The target is a PA14 domain-containing protein from Hyphomicrobiales, and the sequence shown may be one domain of it.

Target: MHRRHAIIALCTLLAAPLSAAAQTPIAGLKPADPQPTADKLAAGLAVNYHFDFTTNISKLNENGKTVGAPITHLEWDMGSGKVLTSDKDDGVQAHIFGFIRFPAPGTYVFEVNSNDGVRLEIGGKKIWEDGDVHADRLSPAIPVAVPSAGLYPIKILYFERKNTATLEVFWALPGGKRSSIPADAIVHLKR

Starting nanobody: QVQLQESGGGLVQAGGSLRLSCAASGYTSSIYAMGWYRQAPGKEREFVAAIDNDGITFYADSVKGRFTISRDNAKNTVYLQMNSLKPEDTAVYYCAAFRVGDDASTYWGQGTQVTVSS

Co-folded model of the target and the binder:
């Protein structure tokens, strides 16, 4: 998108493209192996918290010692209030983990809105990262090639420094429009 | 191999109801989820609904609240109850069965026509 050095001559070919990351589906996702059975699963994603300030996702402490109540949905517009299931308003670092259900193979489209920083990983692949301090910022549409139905590991690293907090993850099923991820689609191993 | 046989399509007036059935046979123990897709003339096949082995249901936004997917595990059969049908629901409806694995395997039925007249 930046520059053209011979402008215009290749419209049919050079109408190339939009962001390659937004156009080319992320591939190579691995389902959980073995697939967890229902008797070992609980609703929502597990979360561990570390309470300290950070300004970049790369410095987030993934080994936080405070176990939070499960994250039962992925649409959190938290204002200046408590961050996720924690009892803190500020200086929250969250390691959210478990599994996401894909009912069918195909290209899903993800969108992530975050304030402050976030990293989303599914099936061992980084789907999105916006890891600095910032106000609400929506990712581009992110096509993701899901190779088969089943449960896939999911990890969300998220931090909120100060003021308002937002964490929203949306998907579109193959051939569908953007929608909420159903609560029943996220689970974790019983702790 | 898995074979899928759909039934229950037909012609119905707008606002009406139909119930589609899909019976699975063959090596069904490998199936994780079953569901329905549809394809209208000149359009791409689109997801409608799915139900997994744990009974978790998924719906396209365009059908949520009007369609209900269910499963009879004893018969390896899934059903799609379609209520409040609209002309835009007109399509060939395909049953699908999905496995877990790196080589995505999807089994398809032959399709059943649903036509909703205004």
């Amino acid at each position: 998108m930046h520059r053209r050095h011979a402008i215009i001559a290749l419209c049919t070919l050079l109408a190339a493209p939009l962001s390659a990351a937004a156009q080319t589906p992320i591939a190579g996702l691995k389902p959980a192996d073995p697939q967890p059975t229902a008797d070992k699963l609980a609703a929502g994603l597990a979360v561990n918290y570390h309470f300290d300030f950070t300004t970049n996702i790369s410095k987030l402490n993934e080994n936080g010692k405070t176990v939070g109540a499960p994250i039962t949905h992925l649409e959190w517009d938290m204002g200046s209030g408590k961050v996720l299931t924690s009892d803190k308003d500020d200086g929250v670092q969250a390691h959210i983990f478990g599994f996401i259900r894909f009912p069918a193979p195909g290209t899903y489209v993800f969108e992530v809105n975050s304030n402050d920083g976030v990293r989303l990983e599914i099936g061992g692949k980084k789907i999105w990262e916006d890891g600095d301090v910032h106000a609400d910022r929506l990712s581009p549409a992110i096509p993701v090639a899901v190779p088969s139905a089943g449960l896939y590991p999911i990890k969300i690293l998220y931090f909120e420094r100060k003021n308002t907090a937002t964490l929203e993850v949306f998907w579109a099923l193959p051939g569908g429009k953007r929608s909420s991820i159903p609560a029943d689609a996220i689970v974790h191993l019983k702790r | 191999q898995v074979q899928l046989q759909e039934s229950g399509g037909g012609l119905v007036q707008a606002g009406g109801s139909l119930r589609l059935s899909c019976a699975a046979s063959g090596y069904t123990s490998s199936i994780y989820a079953m569901g329905w897709y549809r394809q209208a003339p000149g359009k791409e096949r689109e997801f409608v609904a799915a139900i997994d082995n744990d009974g978790i249901t998924f719906y396209a936004d365009s059908v949520k609240g009007r369609f209900t997917i269910s499963r009879d595990n004893a018969k390896n059969t899934v059903y799609l109850q379609m209520n409040s049908l609209k002309p835009e629901d007109t399509a060939v409806y395909y049953c699908a069965a999905f496995r877990v694995g790196d080589d995505a395997s999807t089994y398809w039925g032959q399709g059943t026509q649903v036509t909703v007249s205004s």

The site combines target loops (including K30, P31, Q35, P36, P103–P105, S148 and L173), strand residues (including R101, A149–L151 and W171) and helical residues such as D184. Numbering is sequential along each chain, not an antibody scheme. All structures and binding effects here come from computation, not experiment.

## Variant 1

R99H and G101Q alter binder CDR3, where R99 grazes target S148 and A149 and the G101 backbone hydrogen-bonds to S148. The predicted effect is much weaker binding. No reliable pose emerges; the loop may need glycine's flexibility, though either substitution could be responsible.

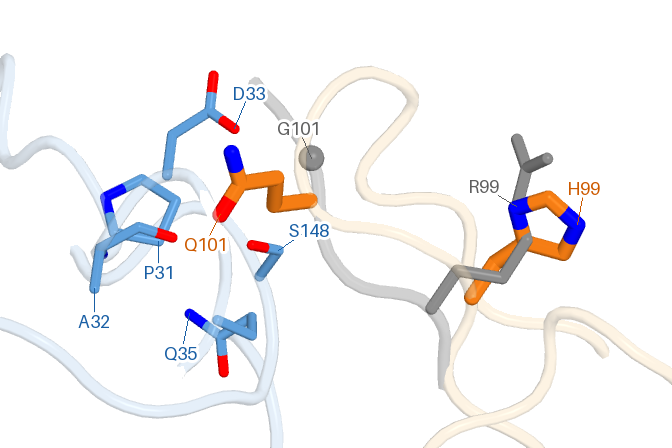
G101Q and R99H overlaid on the earlier pose near target P31, Q35 and S148, with old side chains gray, new ones orange and target residues blue. The close-ups each come from a single predicted structure, whose polar contacts are dashed; the text goes by what most predictions agree on, which may be fewer bonds.

## Variant 2

D52Y (CDR2) and D102W (CDR3) replace binder aspartates that form salt bridges with target R101 and K30, respectively. Together they are expected to impair binding severely. The nanobody cannot be placed with confidence, plausibly because bulky, neutral rings cannot replace either charge pair.

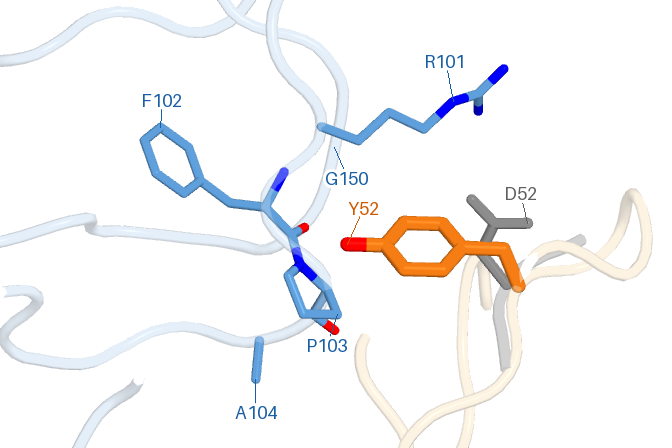
D52Y overlaid on the earlier pose near target R101 and P103.

## Variant 3

V100P and D102P change binder V100, which rests against target P31 and Q35, and the partner of target K30. The result is predicted to be a much worse binder. Its pose is uncertain; two prolines may distort CDR3 while also removing a charge.

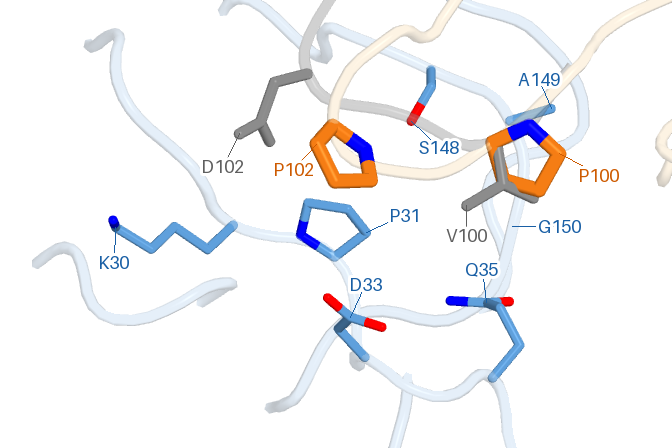
V100P and D102P near target K30, P31 and Q35.

## Variant 4

Y32F removes a hydroxyl from the binder's CDR1 ring lying against target A149 and G150, and R99K shortens a peripheral side chain. The predicted effect is stronger binding, and both are carried forward. F32 keeps the ring's contacts and K99 brushes S148, while binder V100 loses target P31 and binder G101 loses its hydrogen bond. These contacts do not explain the gain.

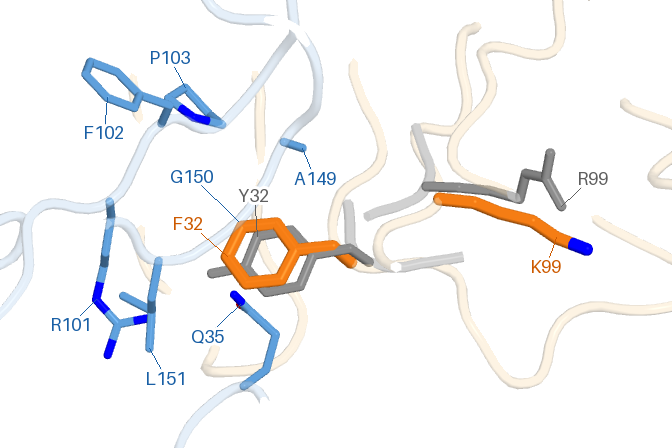
Y32F and R99K near target Q35, A149 and G150.

## Variant 5

F32D and F58Y alter two binder rings: F32 against target A149 and G150, and CDR2's F58 against target P103, W171 and P182. They are predicted to impair binding greatly relative to the best design so far. No dependable pose is found, perhaps because both add polarity at largely nonpolar contacts.

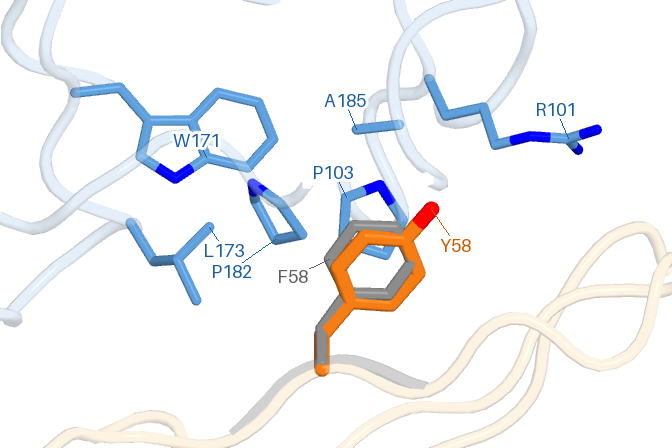
F58Y overlaid on the earlier pose near target P103, W171 and P182.

## Variant 6

F32L replaces the ring over target A149 and G150, while Y59R changes a CDR2 residue that skims target L173. This is expected to be a far worse binder. The pose is unresolved; leucine may cover this patch less well than a flat ring, although the arginine could also contribute.

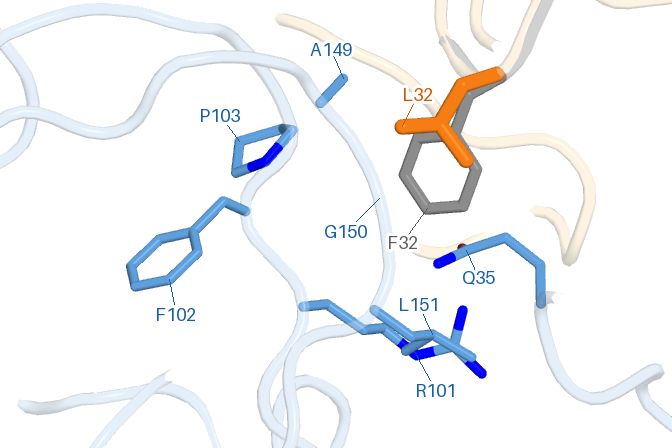
F32L overlaid on the earlier pose near target A149, G150 and L151.

## Variant 7

F32Y restores tyrosine beside target A149 and G150, and D52Y replaces a partner of target R101. The computed effect is much weaker binding. The model settles on no trustworthy pose. Since the starting design accommodates tyrosine at 32, D52Y, shared with variant 2, is the main suspect.

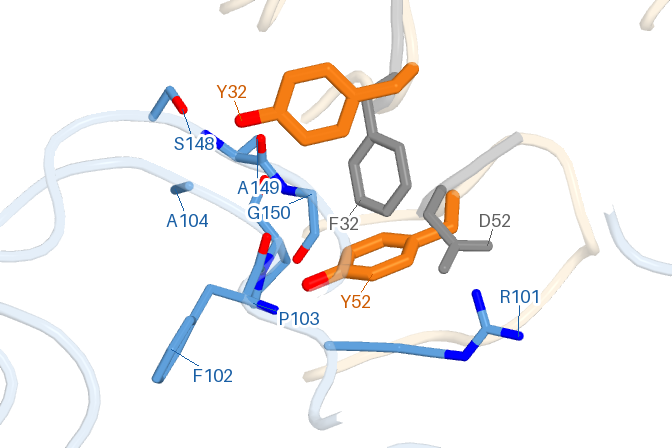
F32Y and D52Y overlaid on the earlier pose near target R101, A149 and G150.

## Variant 8

F58Y modifies the ring against target P103, W171 and P182, and T106R changes a CDR3 residue just reaching target P105. The pair is predicted to impair binding severely. Placement is again unreliable. The recurrence of F58Y suggests that a hydroxyl fits poorly here, though it is never tested alone.

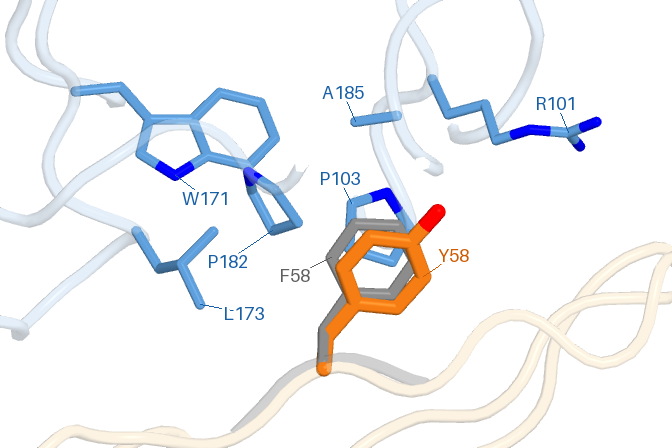
F58Y overlaid on the earlier pose near target P103, W171 and P182.

## Variant 9

F58V and T106F change the same binder positions, facing target P103, W171 and P182 and target P105, respectively. The variant is modelled as a much worse binder. It lacks a credible pose; valine may be too short to span the patch, and the added ring at 106 may also interfere.

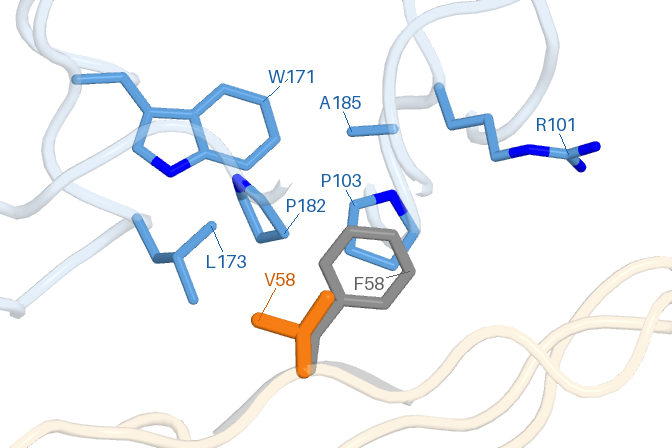
F58V overlaid on the earlier pose near target P103, W171 and P182.

## Variant 10

A104G removes a methyl group from binder CDR3, in marginal contact with target S148. The expected effect is stronger binding, and the substitution is retained. G104 lightly touches target P147 and S148, and binder G101 regains its backbone hydrogen bond to S148. This lone substitution may work by letting the loop settle more closely.

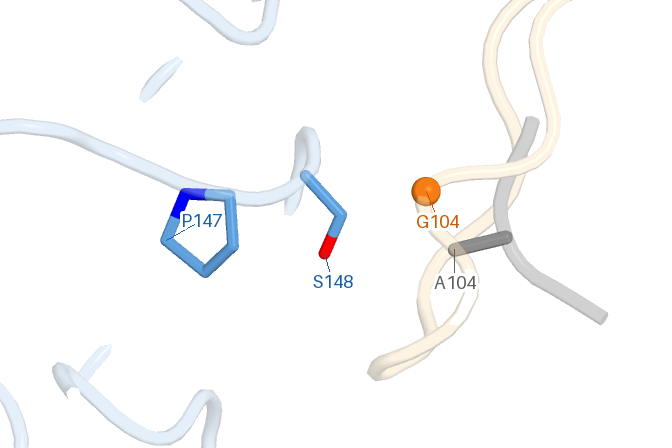
A104G near target P147 and S148.

## Variant 11

F32W enlarges the ring over target A149 and G150, and T106D adds charge at the fringe of target P105. They are predicted to improve binding, and both are kept. W32 hydrogen-bonds to target Q35 and adds contacts with R101 and L151, while D106 stays peripheral and binder A33 loses target P103. Tryptophan's broad ring and NH donor offer a plausible explanation, but its contribution is not isolated.

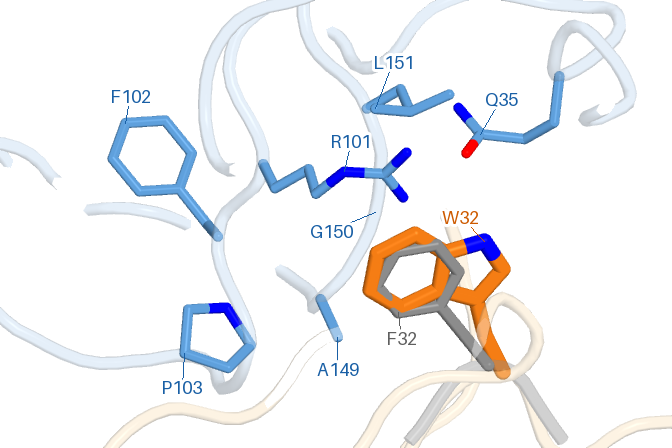
F32W near target Q35, R101 and A149–L151.

## Variant 12

A50Y enlarges a CDR2 residue grazing target P103, and G101H replaces the glycine bonded to target S148. The predicted outcome is a far worse binder. No pose is well supported. Tyrosine may crowd the interface or, as suspected in variant 1, CDR3 may need its glycine.

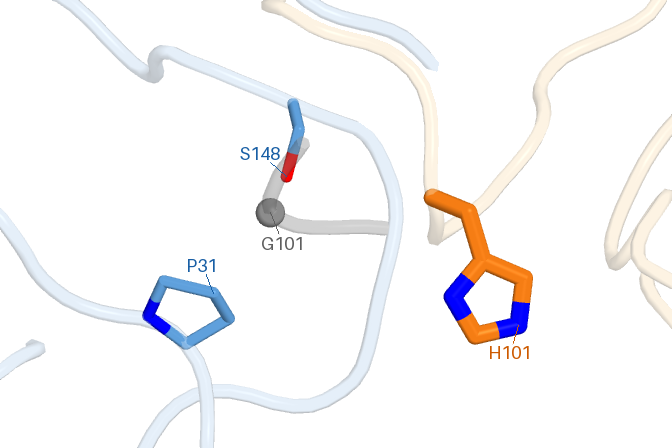
G101H overlaid on the earlier pose near target P31 and S148.

## Variant 13

A50S adds a hydroxyl near target P103, and D54N neutralizes a CDR2 aspartate that lies against target R101 in a salt bridge. The predicted effect is weaker binding. S50 remains marginal, and N54 only brushes target A38 and R101. Because asparagine has nearly aspartate's shape, the lost charge is the probable cause.

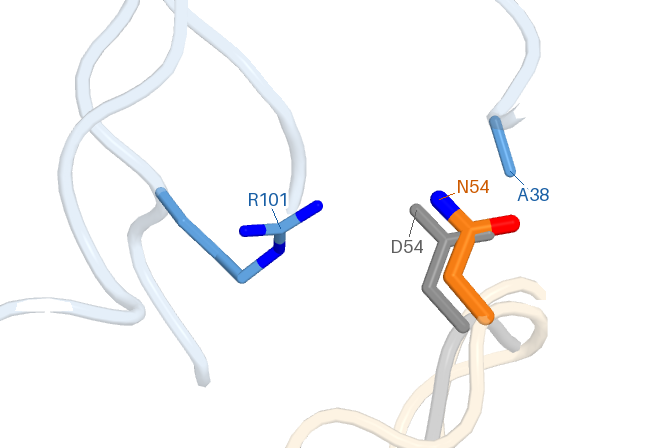
D54N near target A38 and R101.

## Variant 14

W32S removes the ring spanning target Q35, R101 and A149–L151, and F98L replaces a CDR3 ring against target A104 and P105. They are expected to impair binding greatly. The complex cannot be modelled with confidence, consistent with losing two broad aromatic surfaces.

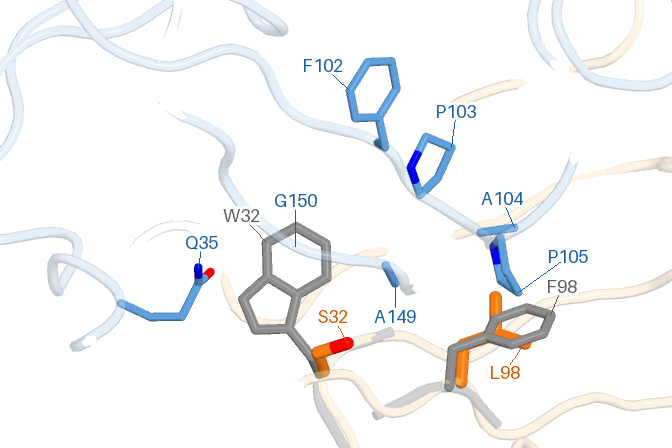
W32S and F98L overlaid on the earlier pose near target Q35, A104, P105, A149 and G150.

## Variant 15

N53R changes a CDR2 residue with no consistent target contact, and K99E reverses a charge at the edge of target S148 and A149. This is predicted to be a better binder, and both are carried forward. R53 hydrogen-bonds to the backbone of target P36, E99 stays peripheral, and binder D102 regains its salt bridge with target K30, while binder F58 loses target A185. Arginine's reach may help, as may a more negative CDR3 near K30.

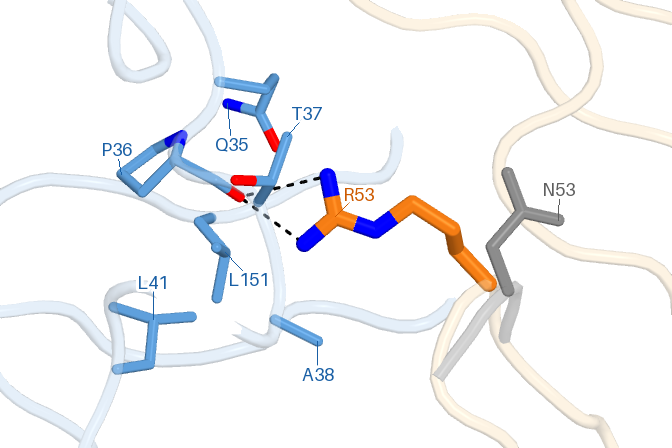
N53R near target Q35, P36 and T37.

## Variant 16

F58G removes the ring against target R101, P103 and W171, and D102Y replaces the partner of target K30. The modelled effect is much weaker binding. G58 only grazes P103, and Y102 makes no lasting contact. Binder W32 and A50 gain contacts with target Q35 and P103, and framework F47 shifts from target L173 to A104, apparently without offsetting the lost ring and charge.

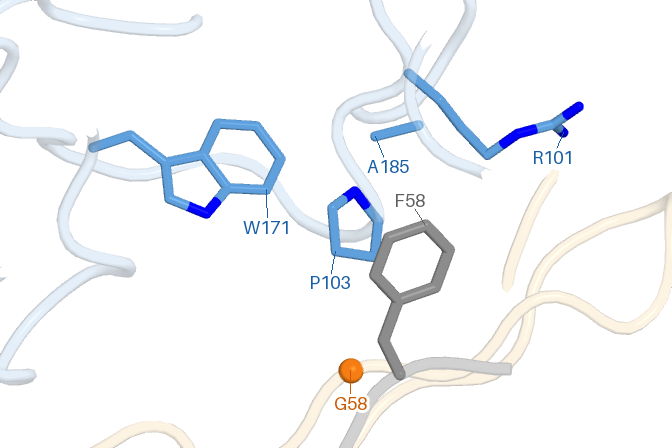
F58G near target R101, P103 and W171.

## Variant 17

D52I replaces an aspartate paired with target R101, and V100E changes the valine against target P31 and Q35. They are predicted to impair binding severely. I52 contacts R101 and P103 without a salt bridge, and E100 keeps only Q35. Binder F58 and D102 gain contacts, but W32 loses target L151, and both W32 and R53 lose their hydrogen bonds. Added nonpolar contact seems a poor exchange for these interactions.

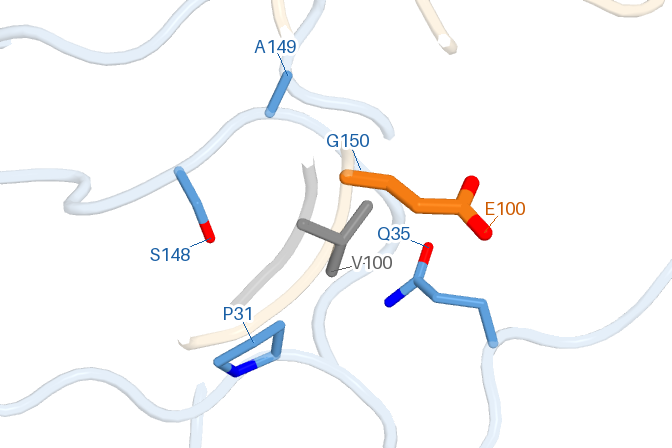
V100E near target P31 and Q35.

## Variant 18

F58R replaces the ring against target R101, P103 and W171, and V100L lengthens the side chain against target P31 and Q35. The result is expected to be a much worse binder. R58 keeps P103 and forms a salt bridge with target D184 but loses R101 and W171, while L100 loses P31. The new charge pair apparently cannot make up for the poorer fit.

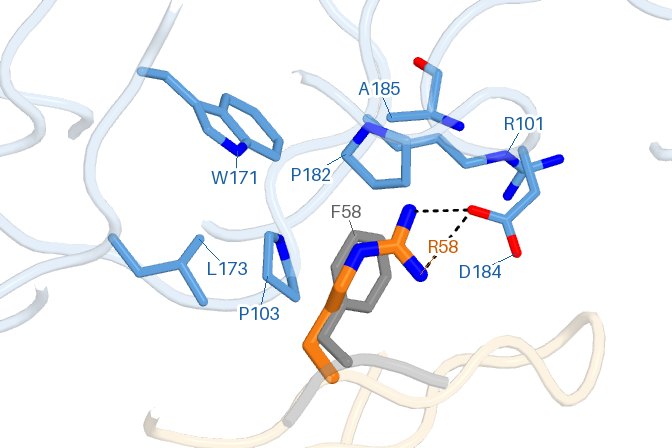
F58R near target R101, P103, W171 and D184.

## The resulting design

Variant 15 is the best overall, carrying Y32W, N53R, R99E, A104G and T106D relative to the start. It is predicted to bind far better than the starting nanobody, with a confidently modelled interface.

Final sequence: QVQLQESGGGLVQAGGSLRLSCAASGYTSSIWAMGWYRQAPGKEREFVAAIDRDGITFYADSVKGRFTISRDNAKNTVYLQMNSLKPEDTAVYYCAAFEVGDDGSDYWGQGTQVTVSS

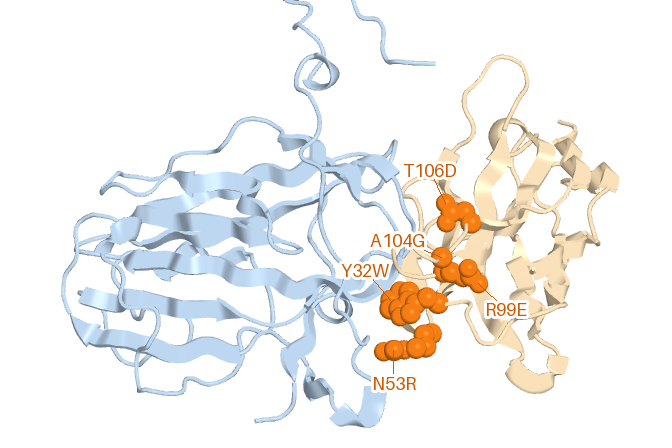
The final complex, with the target pale blue, the binder pale orange and side chains that differ from the start as orange spheres.

## What the target favors

The predictions favor aromatic coverage of the target's nonpolar patches: binder W32 over A149–L151 with a hydrogen bond to Q35, binder F58 against R101, P103 and W171, and binder F98 against A104 and P105. Binder F47 and I56 add contacts with target L173 and with target R101 and D184, respectively, though neither was varied.

They also favor aspartates at binder 52 and 54 for target R101 and at binder 102 for target K30, with a long hydrogen-bond donor at binder 53 reaching the backbone of target P36. In CDR3, compact V100 suits target P31 and Q35, and glycines at 101 and 104 suit the approach to target S148. Binder 99 accepts either charge.

The changes to avoid, by these predictions, are replacing those aspartates, putting nonaromatic residues at 32 or 98, altering F58 or V100, and adding bulk at 50 or 101. Each was tested only alongside another substitution, so the individual preferences remain inferences.